Nanobody mutations against holo-ACP synthase

The target is holo-ACP synthase from Micrococcales.

Target sequence: MILRNGVDIVDLTDLQRRMDRSQNDLLAAFLTKAEQDYVNGRVDRAGTRWAAKEATMKSLGLGLDVIGPHDVEVVDNGGAPGLILHGGAIRRARELNLTIWTLSLSHTPQFAIASVVAFGESHA

Starting nanobody (the binder), numbered sequentially like the target: QVQLVESGGGLVQPGGRLRLSCAASGFTFSSYYMQWYRQSPGTERELVAAIDPNIVIMDYGDSVKGRFTISRDNAKTTVYLEMNSLKPEDTATYYCSAKLSRVEYWGRGTQVTVSS

Predicted complex (target, then binder):
């Protein structure tokens, strides 16, 4: 039995300043094209995507030095957030046999947060 | 008894679309990790897509990303595979699988043939 979690918090004021300076270079470095389309320049959406990617990577015990941020893709399925894992992220999730997941996102004007819990069970 | 019954397969032209269904019974569907696998003659079964009970994680094989979408309806105990932009390489028997810990159930499969 394996229980893993990850949490991350993003300062939206700082993120907005970085977005204003970068003219989308920042978003392209961190977000897939589909995520960029969903975010559509909104800092709250960018922040929750950023937090979700980081929280997911923490739950897997991996950092950006091992996998890229595009290996965790955040999707919106009718208002409920979901994840598509790629590359090293999905390989790690399969190695850990993580088969039950929860994801929660929230924000204020100042902060975005993501919480991930994942569970794997390997007994009869 | 446990059953996983795939349906929706058939013959389709390249670029076409199919929707597979897998109706489940005899176990607590809402607790199971659900998967689609496929197999062509002479090859190993390969993962096509998977979805967890809470609909948080969707896992896709590299060759189908962006074209296929997995979904589930826990109230109807059914998992789906929406297949778009079908290619001849997608021709295979598609199997539904349910996994919880060491328990793994398999359906009999449904044939998908993509041919011009």
């Amino acid at each position: 039995m394996i229980l893993r979690n990850g949490v991350d918090i993003v300062d939206l004021t700082d993120l907005q300043r970085r977005m204003d300076r970068s003219q989308n270079d920042l978003l392209a470095a961190f977000l897939t094209k589909a995520e960029q389309d969903y975010v559509n320049g909104r800092v709250d959406r960018a922040g929750t995507r950023w937090a979700a990617k980081e929280a997911t990577m923490k739950s897997l015990g991996l950092g950006l030095d091992v996998i890229g941020p595009h290996d965790v893709e955040v999707v919106d399925n009718g208002g409920a957030p979901g994840l598509i894992l790629h590359g090293g992220a999905i390989r790690r999730a399969r190695e850990l046999n993580l088969t039950i997941w929860t994801l929660s996102l929230s924000h204020t004007p100042q902060f975005a947060i993501a919480s991930v819990v994942a569970f794997g069970e390997s007994h009869a | 008894q446990v059953q996983l019954v795939e349906s929706g397969g058939g013959l389709v032209q390249p670029g076409g679309r199919l929707r597979l269904s897998c109706a489940a019974s005899g176990f607590t569907f809402s607790s199971y990790y659900m998967q689609w696998y496929r197999q062509s003659p002479g090859t190993e079964r390969e993962l096509v897509a998977a979805i967890d009970p809470n609909i948080v994680i969707m896992d896709y094989g590299d060759s189908v990303k962006g074209r296929f979408t997995i979904s589930r309806d826990n109230a109807k105990t059914t998992v789906y595979l929406e297949m778009n932009s079908l290619k001849p390489e997608d021709t295979a028997t598609y199997y539904c699988s349910a996994k919880l810990s060491r328990v793994e159930y398999w359906g009999r499969g449904t044939q998908v043939t993509v041919s011009s």

Nothing here rests on a binding measurement; every structure and every effect is predicted.

Step 1. Asp52Tyr changes a binder residue in CDR2 that packs against target Trp101 and hydrogen-bonds to its backbone. Association with the target is predicted to be strongly disfavored relative to the parent, the best design so far, which for now is the starting nanobody. The variant has no reliable pose. A short carboxylate is well suited to accepting a backbone hydrogen bond, and a bulky ring probably cannot do so in the same space.

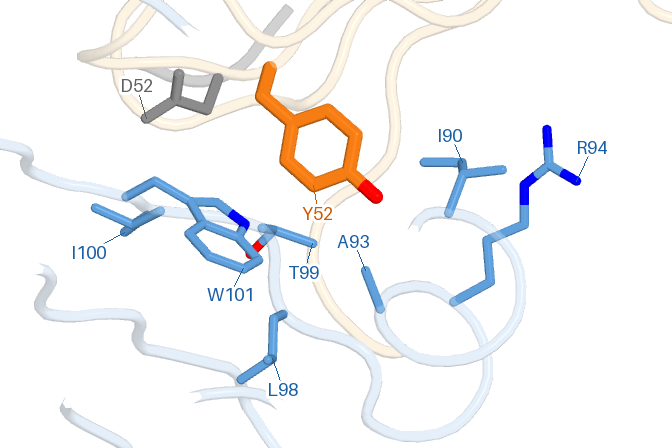
Asp52Tyr near target Thr99, Ile100 and Trp101, with the old side chain in gray, the new one in orange and target residues in blue. Dashes in these pictures mark polar contacts in a single prediction; the text goes by what most predictions agree on, which may be fewer bonds.

Step 2. Ile57Ser replaces a CDR2 side chain that rests on target Leu83, Leu85 and Trp101. With this mutation, the binder likely ranks far below the parent. No convincing complex emerges. The three target residues form a hydrophobic patch on the strands, which a small, polar serine presumably leaves poorly covered.

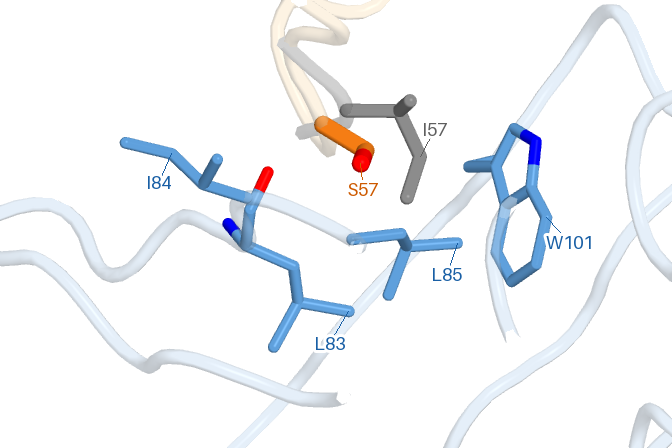
Ile57Ser, overlaid on the parent's pose, beside target Leu83, Leu85 and Trp101.

Step 3. Arg102Lys alters a binder residue in CDR3 that packs on Ala124, the target's last residue. With lysine in place, the binder is expected to bind about as well as the parent, which is retained. Lysine keeps the positive charge but only grazes Ala124, suggesting that close packing on this tail contributes little.

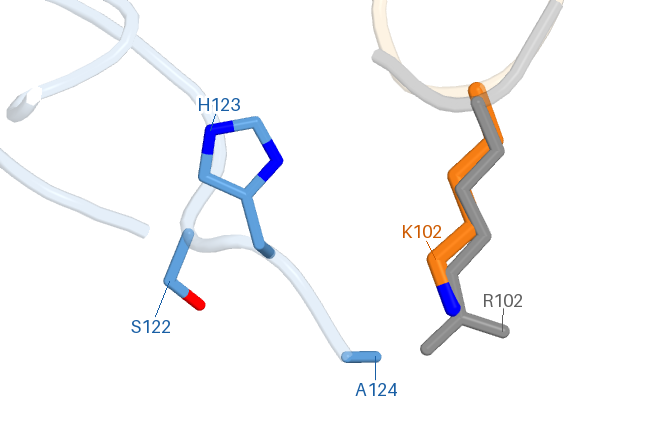
Arg102Lys beside target Ser122, His123 and Ala124.

Step 4. Ser31Phe and Tyr33Leu come together in CDR1, where the serine brushes target Ile100 and the tyrosine packs on target Thr99. For the binder carrying both, predicted association is disfavored relative to the parent. Phe31 still hardly reaches Ile100, Leu33 still packs on Thr99, and binder Arg102 loses its contact with target Ala124. Leucine may be a poor substitute for the flat tyrosine ring, but the two mutations cannot be judged separately.

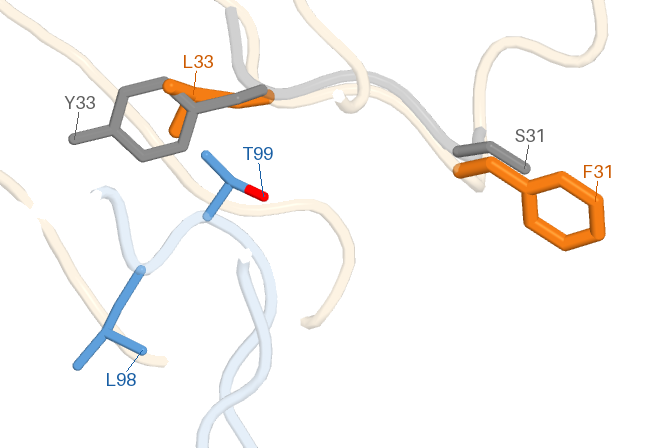
Ser31Phe and Tyr33Leu, with target Leu98 and Thr99.

Step 5. Ser101Gln lengthens a binder side chain in CDR3 that lies against target Glu121. With Ser101Gln, the binder likely ranks alongside the parent, and the serine stays. Glutamine packs on Glu121 as well, so the extra length seems to be accommodated without adding anything useful.

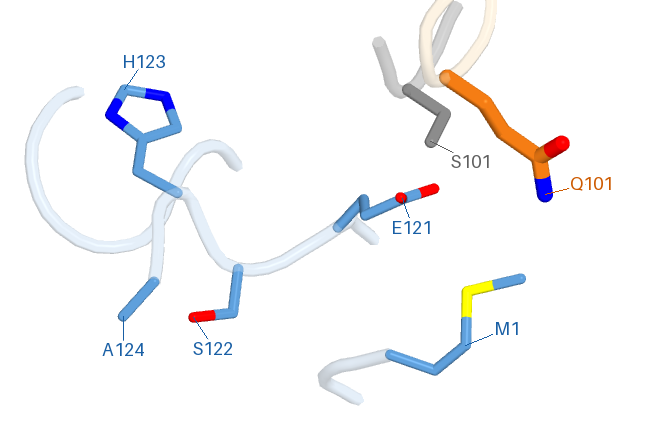
Ser101Gln near target Met1 and Glu121 to Ala124.

Step 6. Val56Tyr in CDR2 is paired with Lys99Thr in CDR3. The valine forms a backbone-to-backbone hydrogen bond with target Leu83 and packs on target Leu83, Trp101, Thr102 and Leu103; the lysine hydrogen-bonds to target Asn97. With both mutations, the modelled binding is much worse than the parent's. The variant cannot be placed with confidence. Tyrosine may overfill the valine's site, and threonine may be too short to reach Asn97; either or both could be responsible.

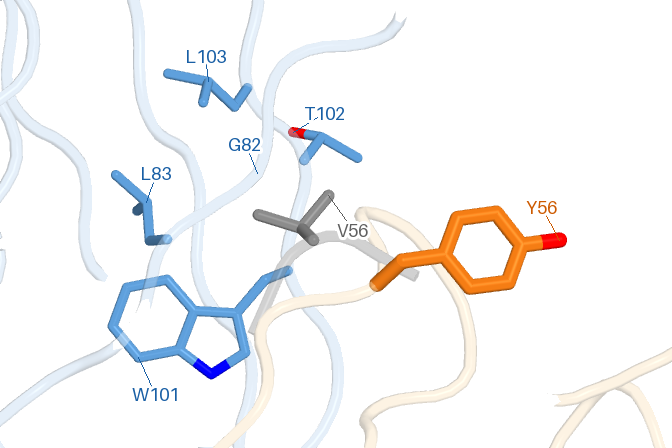
Val56Tyr, overlaid on the parent's pose, among target Leu83, Trp101, Thr102 and Leu103.

Step 7. Ser101His puts an imidazole ring where the binder's serine meets target Glu121. Association is predicted to be on par with that of the parent, which stays unchanged. Histidine both packs on Glu121 and hydrogen-bonds to it, and binder Tyr60 gains a backbone hydrogen bond to target Arg94. New hydrogen bonds need not bring a net gain, perhaps because these groups are already well satisfied by water.

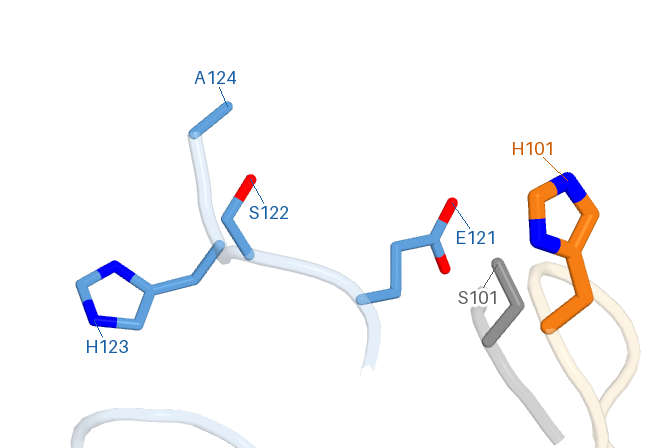
Ser101His beside target Glu121, Ser122, His123 and Ala124.

Step 8. Ile55Asp introduces a charge at a CDR2 position that makes only glancing contact with target Pro81. With this mutation, the binder likely ranks far below the parent. No dependable pose is found, and so faint a contact does not explain the result. One possibility is that isoleucine helps shape the loop that carries its more heavily engaged neighbors.

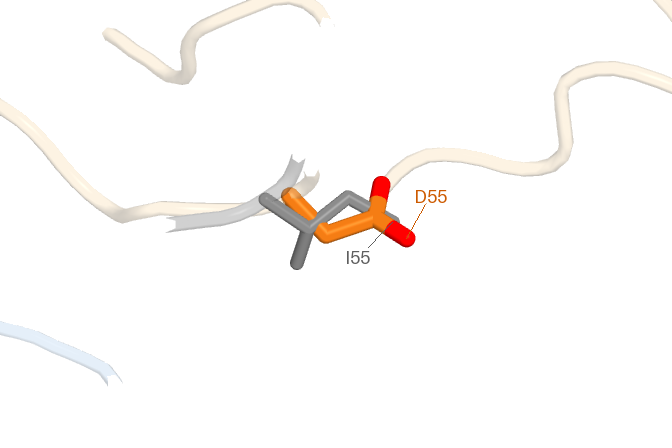
Ile55Asp, overlaid on the parent's pose, with no target residue close enough to be drawn.

Step 9. Ser31Phe returns, now with Val56Leu. The binder's serine lies at the fringe of target Ile100, while its valine nestles among target Leu83, Trp101, Thr102 and Leu103. With this pair in place, the binder is expected to bind far worse than the parent. Its position on the target is uncertain. Ser31Phe was compatible with a pose in step 4, so suspicion falls on the longer leucine, although it is not tested alone.

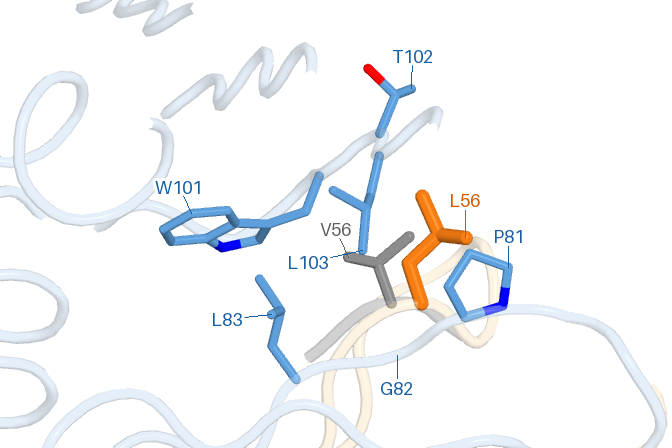
Val56Leu, overlaid on the parent's pose, near target Leu83, Trp101, Thr102 and Leu103.

Step 10. Tyr33Ile and Ser101Tyr change the binder residues that pack on target Thr99 and Glu121, respectively. For this variant, computed association is strongly disfavored relative to the parent. There is no trustworthy pose to inspect. Binder position 101 has accepted glutamine and histidine, which hints that losing the ring at 33 matters more, but tyrosine could also be too large for 101.

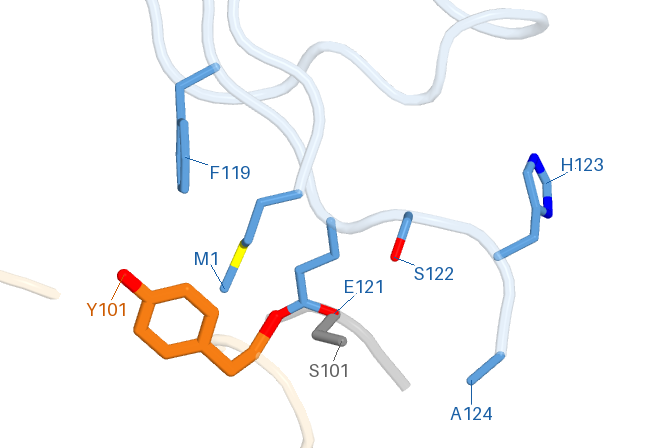
Ser101Tyr near target Met1, Phe119 and Glu121 to Ala124.

Step 11. Asp52Arg and Asn54Asp alter two CDR2 residues that both hydrogen-bond to the backbone of target Trp101. With these mutations, the binder likely ranks far below the parent. It finds no well-defined binding mode. Arginine reverses the charge and adds length, while aspartate lacks asparagine's side-chain hydrogen-bond donor, so either could spoil the fit to this strand.

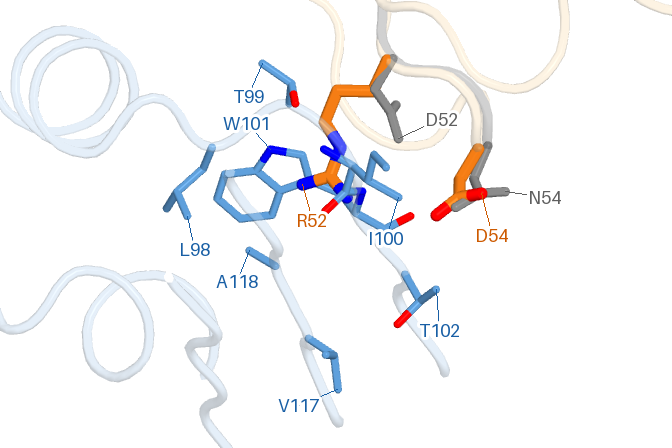
Asp52Arg and Asn54Asp, overlaid on the parent's pose, along target Leu98 to Thr102.

Step 12. Tyr33Trp and Val56Ile enlarge two binder side chains, the first lying on target Thr99 and the second against target Leu83, Trp101, Thr102 and Leu103. With both in place, binding is predicted to be much poorer than the parent's. The modelled complex is unreliable. Isoleucine adds just one carbon to valine, so the site may be very tight, but the tryptophan could equally account for the loss.

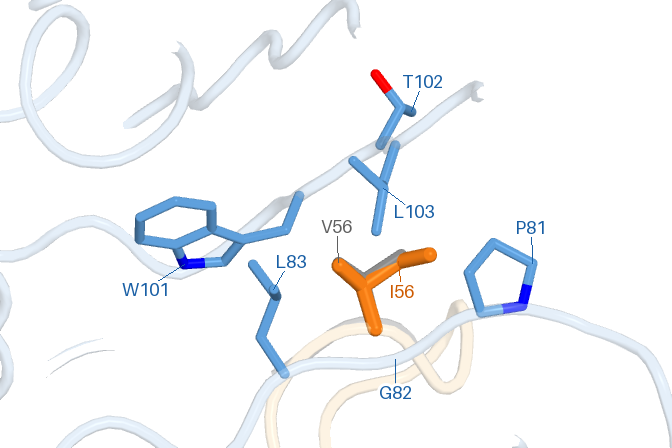
Val56Ile among target Gly82, Leu83, Trp101, Thr102 and Leu103.

Step 13. Tyr33Trp is now combined with Ile55Asn, replacing the binder's ring on target Thr99 and its light touch on target Pro81. Predicted association is heavily disfavored relative to the parent. Again no credible pose results. This variant shares tryptophan with step 12 and a polar residue at 55 with step 8, so both mutations are suspect.

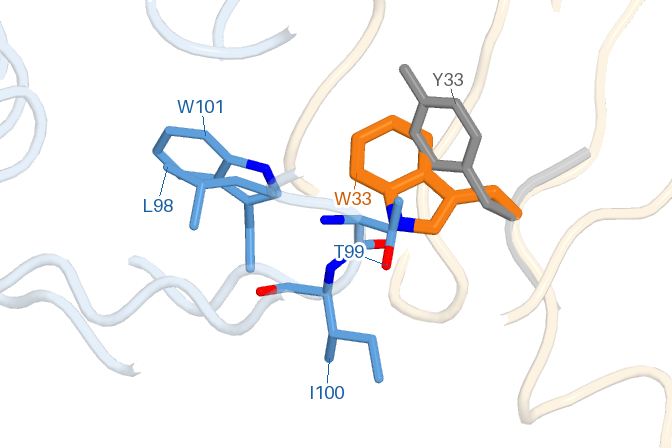
Tyr33Trp, overlaid on the parent's pose, near target Leu98, Thr99, Ile100 and Trp101.

Step 14. Ile57Val and Ser101Gly trim two binder residues, the isoleucine on target Leu83, Leu85 and Trp101 and the serine on target Glu121. With this pair, the binder likely ranks above the parent, and it becomes the new parent. Val57 keeps all three hydrophobic partners, whereas Gly101 scarcely meets Glu121. Valine may fit more comfortably, or glycine may let CDR3 relax; the contacts do not reveal which mutation helps.

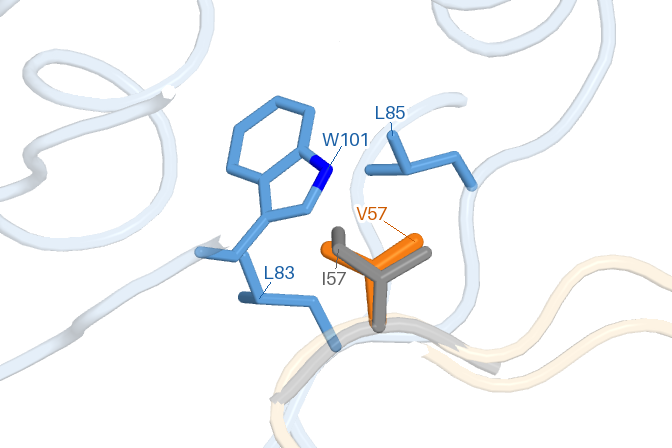
Ile57Val against target Leu83, Leu85 and Trp101.

Step 15. Val57Leu changes the binder's newly installed valine, which covers target Leu83, Leu85 and Trp101. With leucine in place, the binder is expected to bind better than the parent, and Leu57 is carried forward with Gly101. Leucine packs on Leu85 and Trp101 but no longer on Leu83. Since it branches farther from the backbone than valine, it may match the patch better in shape despite touching less of it.

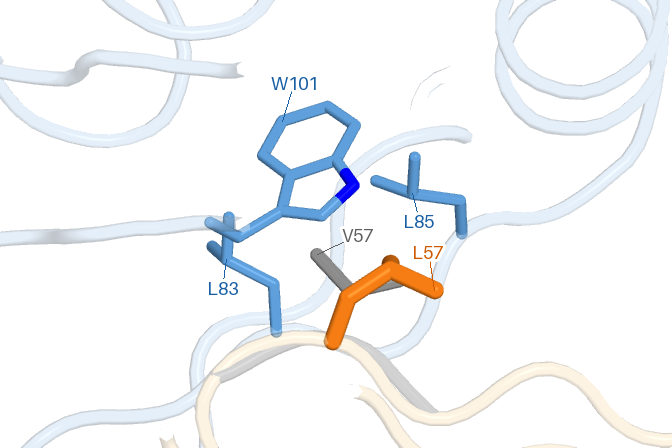
Val57Leu beside target Leu83, Leu85 and Trp101.

Step 16. Pro53Thr removes a CDR2 proline that packs on target Ile100. For the binder carrying threonine, modelled association is on par with the parent's, so the proline is kept. Thr53 only skims target Thr99 and Ile100. Neither the proline's rigidity nor its packing appears essential.

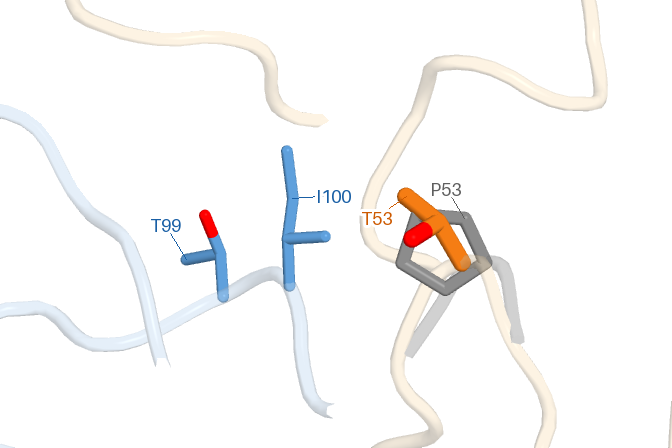
Pro53Thr next to target Thr99 and Ile100.

Step 17. Asp59Tyr replaces a CDR2 residue that packs on Ile90 and forms a salt bridge with Arg94, both in a target helix. With this mutation, the binder likely ranks below the parent, and the aspartate stays. Tyrosine packs on target Leu85, Ile90 and Arg94 but cannot form the salt bridge. Binder Met58 gains a backbone-to-backbone hydrogen bond with target Leu85, while binder Val56 loses its packing on target Leu83. The added contacts apparently fail to repay these losses.

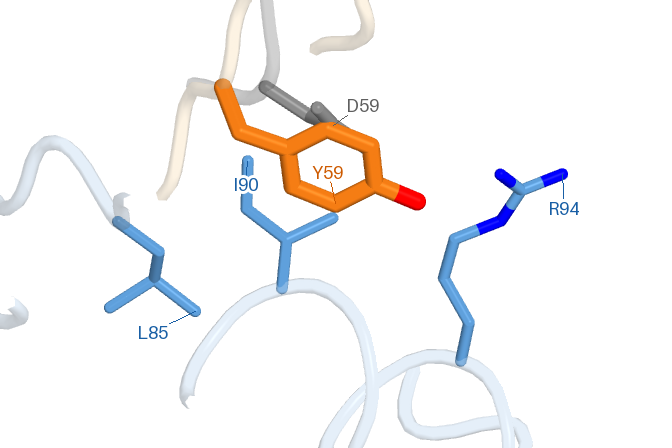
Asp59Tyr with target Leu85, Ile90 and Arg94.

The best design is the one from step 15, which differs from the start by Ile57Leu and Ser101Gly. It has a confidently modelled interface and is predicted to bind far better than the starting nanobody.

Final sequence: QVQLVESGGGLVQPGGRLRLSCAASGFTFSSYYMQWYRQSPGTERELVAAIDPNIVLMDYGDSVKGRFTISRDNAKTTVYLEMNSLKPEDTATYYCSAKLGRVEYWGRGTQVTVSS

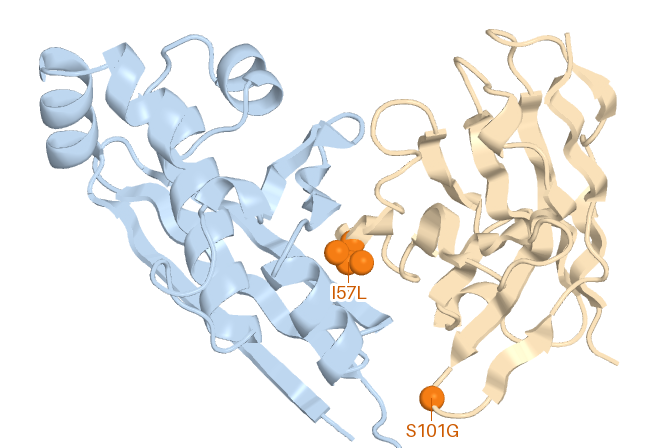
The final complex, with the target in pale blue, the binder in pale orange and the side chains that differ from the start as orange spheres.

The predictions favor a binder whose CDR2 fits closely against the target's strands. Binder Val56 and Met58 pair through their backbones with target Leu83, while the short polar side chains of binder Asp52 and Asn54 hydrogen-bond to the backbone of target Trp101. Binder position 57 wants a hydrophobic side chain over target Leu85 and Trp101, preferably leucine, and position 59 favors aspartate opposite target Arg94. Around this core, binder Tyr60 packs on target Ile84, and binder Lys65 and Lys99 hydrogen-bond to target His86 and Asn97, respectively.

The predictions argue against tyrosine at binder positions 52 and 59, aspartate at 55 and serine at 57. Keeping binder Tyr33 and Val56 also looks prudent, though their replacements were only tried alongside other mutations. Binder positions 53, 101 and 102 are more forgiving. The best design has glycine at 101, and an added hydrogen bond from there to the target's tail brought no predicted benefit.